Designing a minibinder for a UspA domain-containing protein

The target is a UspA domain-containing protein from Pseudomonadota.

Target sequence: MSSPAGPVSSRAPRKFLVVIDKTPECAVALRFAARRAQHTGGRVTLMCAASLPDFQQWRGVEEIMRDEAHAEAEGLLHEAAKTVNELAGILPELVIPYGAVTDCLPQLLKADKDISILVLASATGKEGPGPLVSMFGAAVQAIPVTIVPGNFTPEQIDALA

Starting binder: GKRPRFLLPRFLRGKNVRYYVKYGADKRIIYNFSEPLTEETIEQIREDFEAYGIEFEQISDNTFVAVDDDGNEHVITVDFEKNTIEEILQ

All structures and outcomes described here are computed predictions, not laboratory measurements.

Problem 1. What happens when the starting binder receives R13M in a loop and R18L in its first strand?

Solution. The pair is predicted to diminish binding sharply, and the variant cannot be placed reliably. Binder R13 originally lies against target Y98, while binder R18 forms salt bridges with target E93 and D112. Leucine cannot pair with those acids, a plausible cost, though either mutation could be responsible.

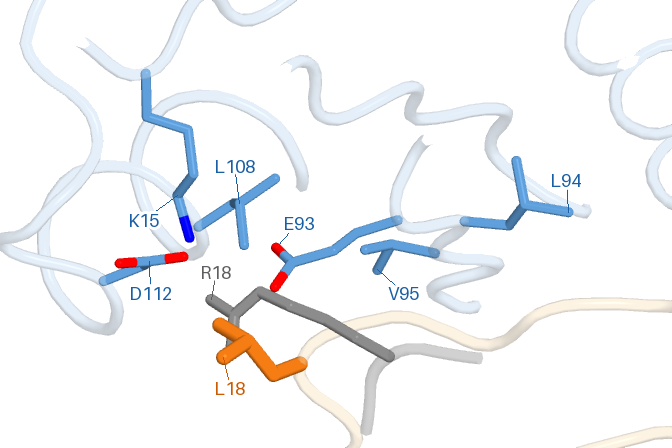
R18L overlaid on the starting pose near target E93 and D112, with the old side chain gray, the new one orange and target residues blue. Throughout, dashed lines are the polar contacts of just the one model drawn; the text follows the consensus of the predictions, so the two can differ.

Problem 2. How does the starting binder fare with loop mutation R3E and strand mutation Y19A?

Solution. These are expected to hurt badly, leaving no dependable binding mode. Binder R3 only grazes target A71, but binder Y19 hydrogen-bonds to target H78 and rests against target L94 and I96. Alanine probably leaves that patch uncovered.

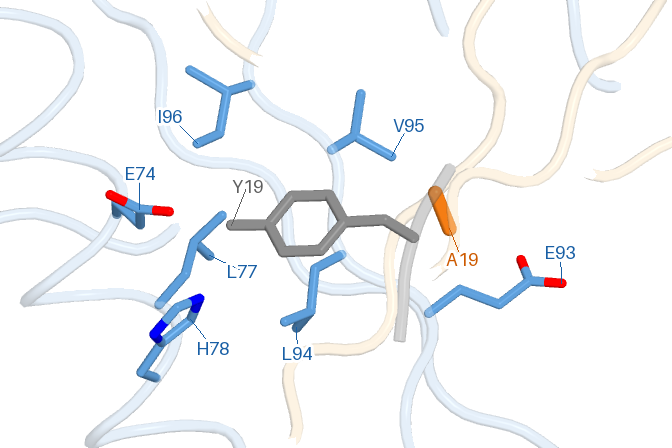
Y19A overlaid on the starting pose, beside target H78, L94 and I96.

Problem 3. What do R18K and the first-helix mutation Y52E do to the starting binder?

Solution. They are predicted to stabilize the complex, and this variant becomes the current lead. Binder K18 keeps the salt bridges to target E93 and D112 but loses contact with target V95. Binder Y52 only brushes target E63, whereas E52 puts a like charge near it. Elsewhere, binder R13 gains contact with target R66. These contacts do not clearly explain the gain.

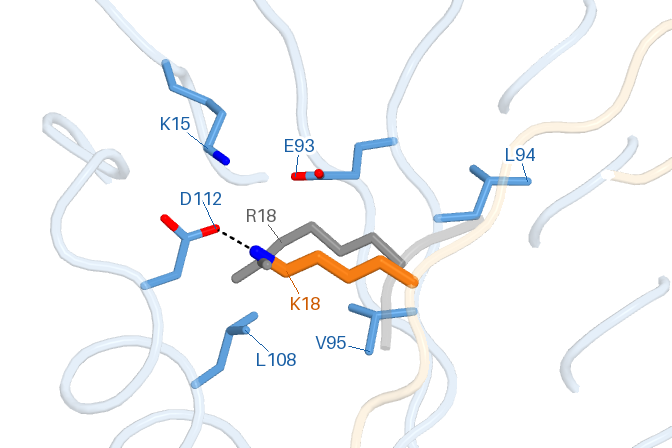
R18K with target K15, E93, V95 and D112.

Problem 4. How does the current lead respond to Y20M and V21I, neighbors in its first strand?

Solution. Binding is predicted to diminish greatly, with no trustworthy placement. In the lead, Y20 covers target L91, P92 and E93, and binder V21 meets target H78 and L94. Flexible methionine may replace a flat ring poorly, but this variant does not separate the two mutations.

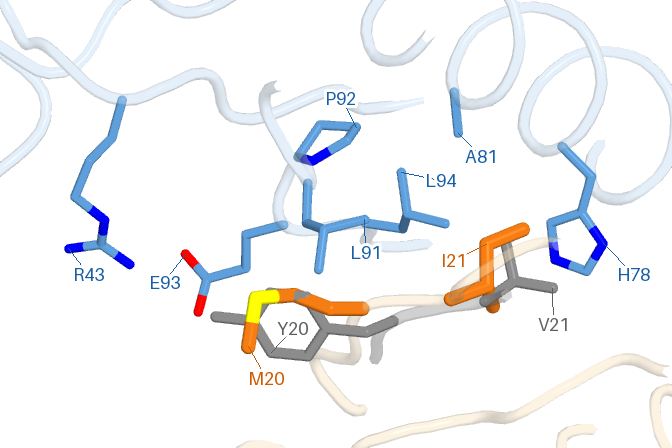
Y20M and V21I among target H78, L91, P92, E93 and L94.

Problem 5. What if the current lead takes Y19R and E52G?

Solution. This is predicted to destabilize the complex severely, and no clear arrangement emerges. Arginine replaces the ring lying against target H78, L94 and I96, and its charge may suit that largely nonpolar patch poorly. Glycine removes a like charge near target E63 but could loosen the binder's helix.

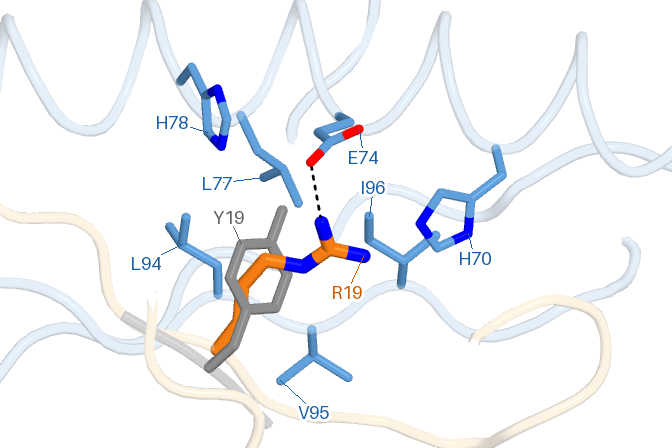
Y19R with target H78, L94 and I96.

Problem 6. What is the effect of Y20L with V21R?

Solution. The combination is expected to hurt greatly, leaving the binder's position uncertain. Leucine lacks tyrosine's broad face for target L91, P92 and E93, and arginine may be too long and polar for valine's place beside target H78 and L94.

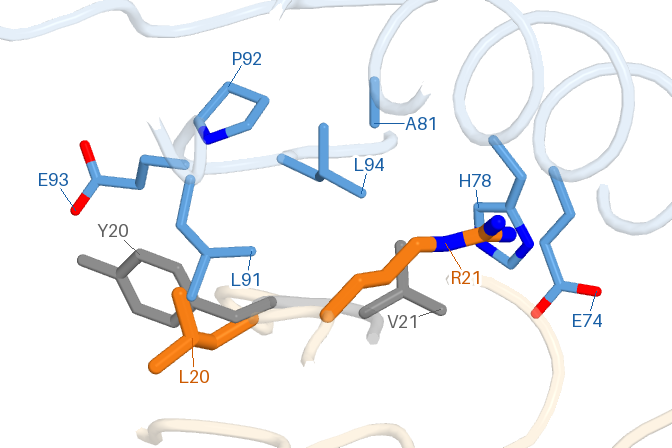
V21R and Y20L overlaid on the lead's pose, near target H78, L91, P92 and L94.

Problem 7. How does loop mutation N16H fare alongside Y20S?

Solution. Together they are predicted to diminish binding steeply, with no credible docking. Binder N16 has only glancing contact with target V95 and P97. The likelier cause is serine, which is too small to cover target L91, P92 and E93 as tyrosine does.

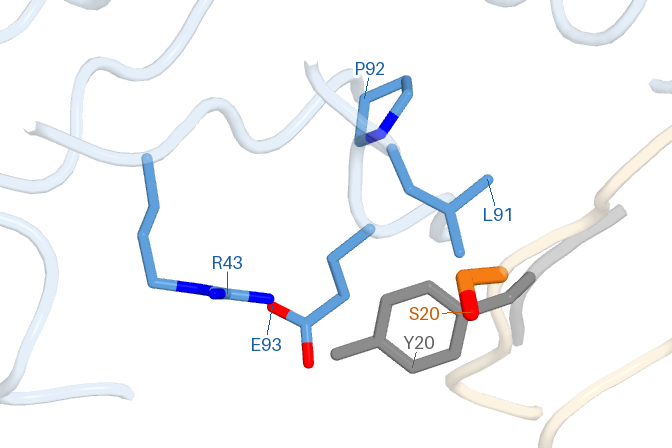
Y20S with target R43, L91, P92 and E93.

Problem 8. What follows from changing two adjacent binder tyrosines through Y19L and Y20K?

Solution. Doing so is predicted to destabilize the complex heavily, and the new contacts cannot be assigned. Both rings that cover the target stretch from L91 to I96 are gone, and leucine cannot supply the hydrogen bond to target H78.

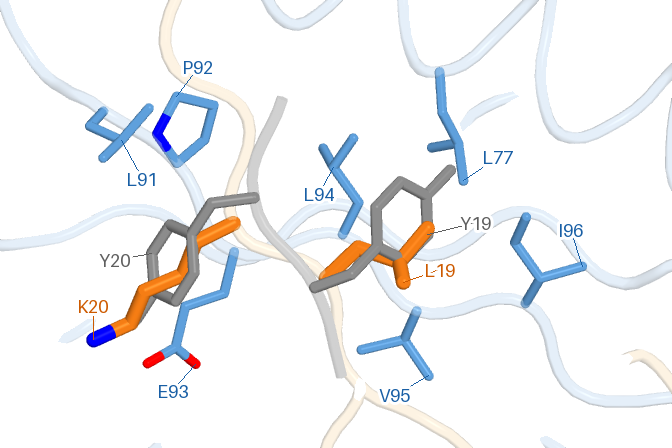
Y19L and Y20K along target L91, P92, E93, L94 and I96.

Problem 9. What about V17D and K22I, also in the binder's first strand?

Solution. They are expected to hurt badly, and the variant has no well-defined position. In the lead, V17 skims target L94 and V95, while binder K22 leans on target L91. These modest contacts explain little, though aspartate favors strands less than valine does and may disturb this one.

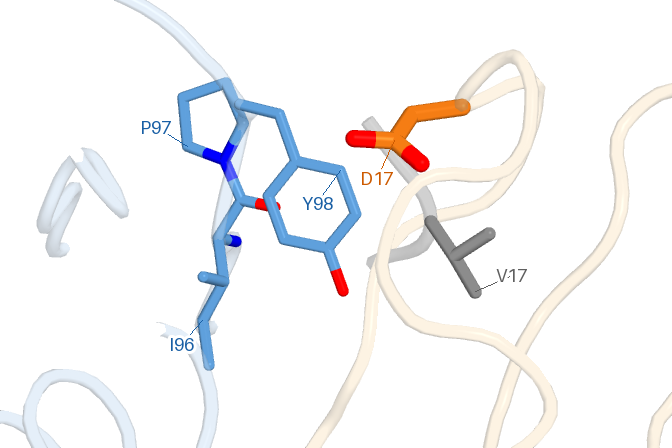
V17D overlaid on the lead's pose, near target I96, P97 and Y98.

Problem 10. What happens with loop mutation F6T and strand mutation V21I?

Solution. They are predicted to boost binding strongly, giving a new current lead that also retains R18K and Y52E. Where binder F6 scarcely reaches target H78, T6 sits against target E74 and makes a backbone hydrogen bond with it. Binder I21 keeps valine's partners, target H78 and L94. Binder R5 and K18 gain contacts with target A71 and V95, respectively, and binder R10 gains a salt bridge to target D67.

The loop may settle better, and isoleucine may fill its site more fully, but neither mutation can be credited alone. Since I21 is accommodated here, Y20M becomes the likelier culprit in Problem 4.

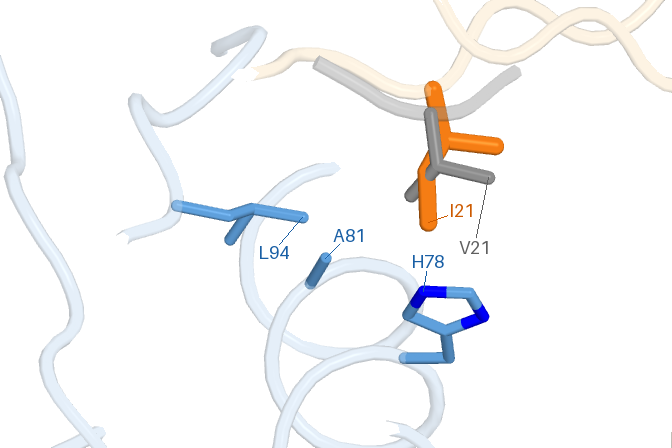
V21I with target H78, A81 and L94.

Problem 11. How does this current lead respond to R13K and Y19L?

Solution. The mutations are predicted to destabilize the complex greatly, and the binder docks differently. In the lead, R13 forms a salt bridge with target E63 and lies against target R66 and Y98, whereas binder K13 finds no lasting partner. Binder L19 meets target W58 and Y98 instead of H78, L94 and I96. Keeping charge at one position and hydrophobicity at the other is apparently insufficient.

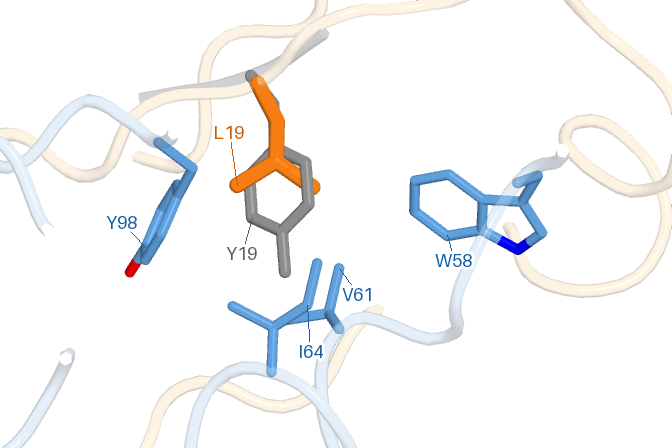
Y19L with the lead overlaid on the variant's pose, near target W58 and Y98.

Problem 12. What do the loop mutations T6K and R10K do?

Solution. They are expected to hurt severely, with no reliable bound structure. Lysine at binder position 6 may upset the close fit against target E74 despite its complementary charge. At position 10 it stays positive but lacks arginine's forked tip, which may matter for pairing with target D67.

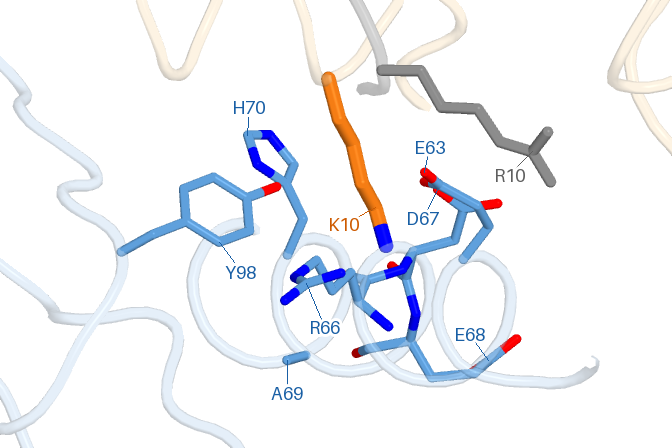
R10K overlaid on the lead's pose, near target E63, R66 and D67.

Problem 13. What if the current lead takes R10L and I21K?

Solution. Binding is predicted to diminish sharply, and the binder shifts. Its L10 cannot form the salt bridge to target D67 and only brushes that helix. Binder K21 leaves target H78 and L94 to pair with target D112, near the like charge of target K15. Binder R5 loses target E68 and A71, and binder T6 loses its hydrogen bond to target E74. The new salt bridge evidently does not compensate.

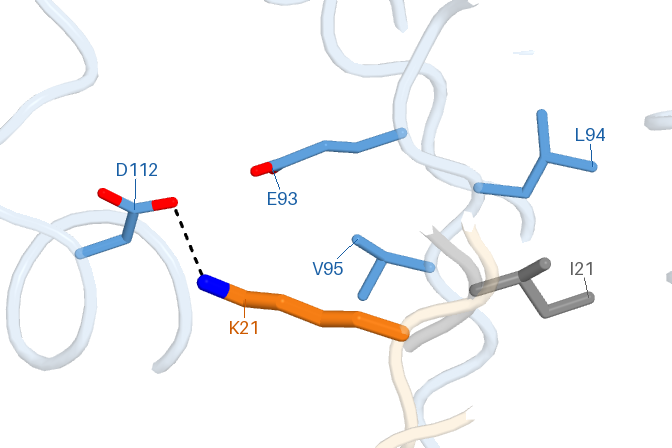
I21K with the lead overlaid on the variant's pose, near target L94 and D112.

Problem 14. How does loop mutation R5Y fare with Y20L?

Solution. This pair is predicted to destabilize the complex severely, leaving its geometry unresolved. Tyrosine cannot reproduce the salt bridge from binder R5 to target E68. Leucine gives up both the ring of binder Y20 and its hydrogen bond to target E93. Either loss could matter.

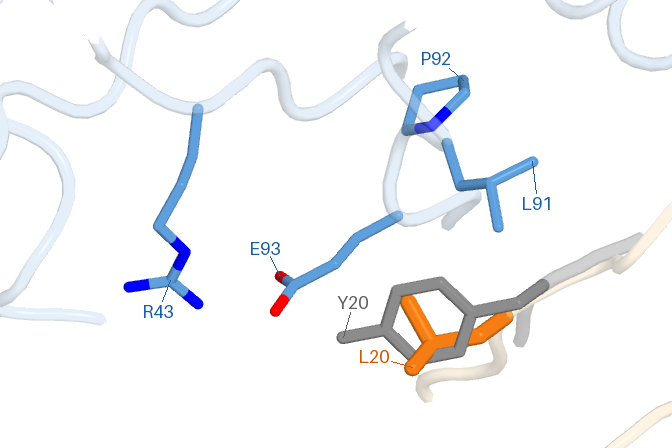
Y20L with target R43, L91, P92 and E93.

Problem 15. What is the effect of R13L with Y19H?

Solution. It is expected to hurt greatly, and no convincing placement appears. Leucine forfeits the salt bridge to target E63. Histidine is aromatic but shorter than tyrosine, so it may fail to span target H78, L94 and I96.

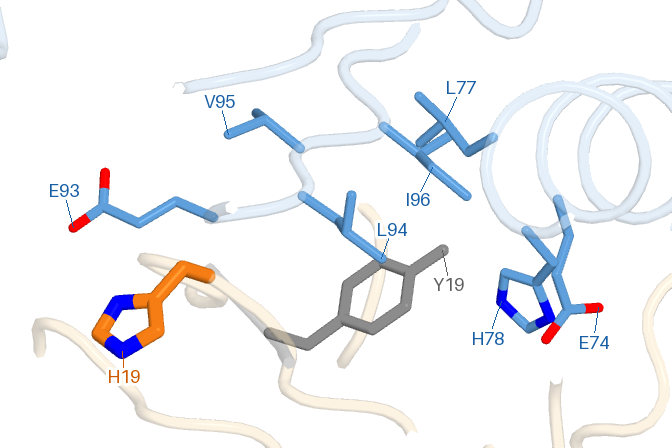
Y19H overlaid on the lead's pose, beside target H78, L94 and I96.

Problem 16. What happens when R5H accompanies K27N, in the binder's second strand?

Solution. These mutations are predicted to diminish binding steeply, with the binding mode left in doubt. Histidine is mostly neutral and probably loses the salt bridge to target E68. Asparagine may be too short to keep the hydrogen bond from binder K27 to target H78.

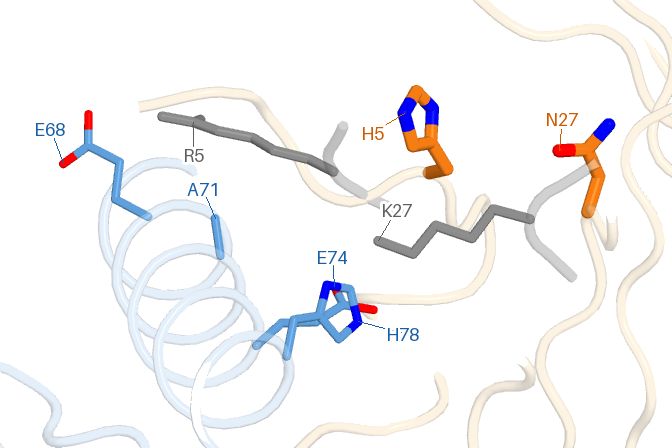
R5H and K27N with target E68, A71, E74 and H78.

The best design overall is the variant from Problem 10. Its mutations F6T, R18K, V21I and Y52E are together predicted to boost binding greatly over the start, with a confidently modelled interface.

Final binder: GKRPRTLLPRFLRGKNVKYYIKYGADKRIIYNFSEPLTEETIEQIREDFEAEGIEFEQISDNTFVAVDDDGNEHVITVDFEKNTIEEILQ

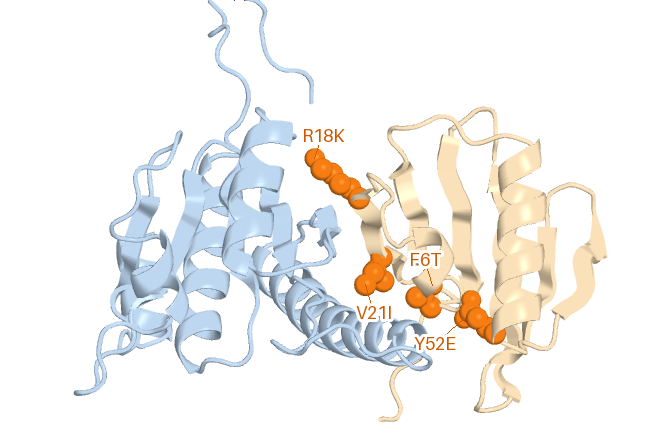
The whole final complex, with the target pale blue, the binder pale orange and side chains that differ from the start as orange spheres.

The predictions favor a binder strand running along target L91 to I96, with a backbone hydrogen bond between binder Y19 and target L94. On that strand they favor a positive residue at 18 for target E93 and D112, tyrosines at 19 and 20 for broad contact and hydrogen bonding, and a branched nonpolar residue at 21 for target H78 and L94. Binder K27 also reaches target H78.

Along the target's acidic helix, the favored binder loop carries R5, R10 and R13, pairing with target E68, D67 and E63, respectively, and a compact T6 beside target E74. Because mutations come in pairs, these individual preferences remain inferences. The predictions argue against replacing binder Y19 or Y20, putting charge at 17 or 21, removing the charge at 18, or exchanging those loop arginines, even for lysine at 10 or 13.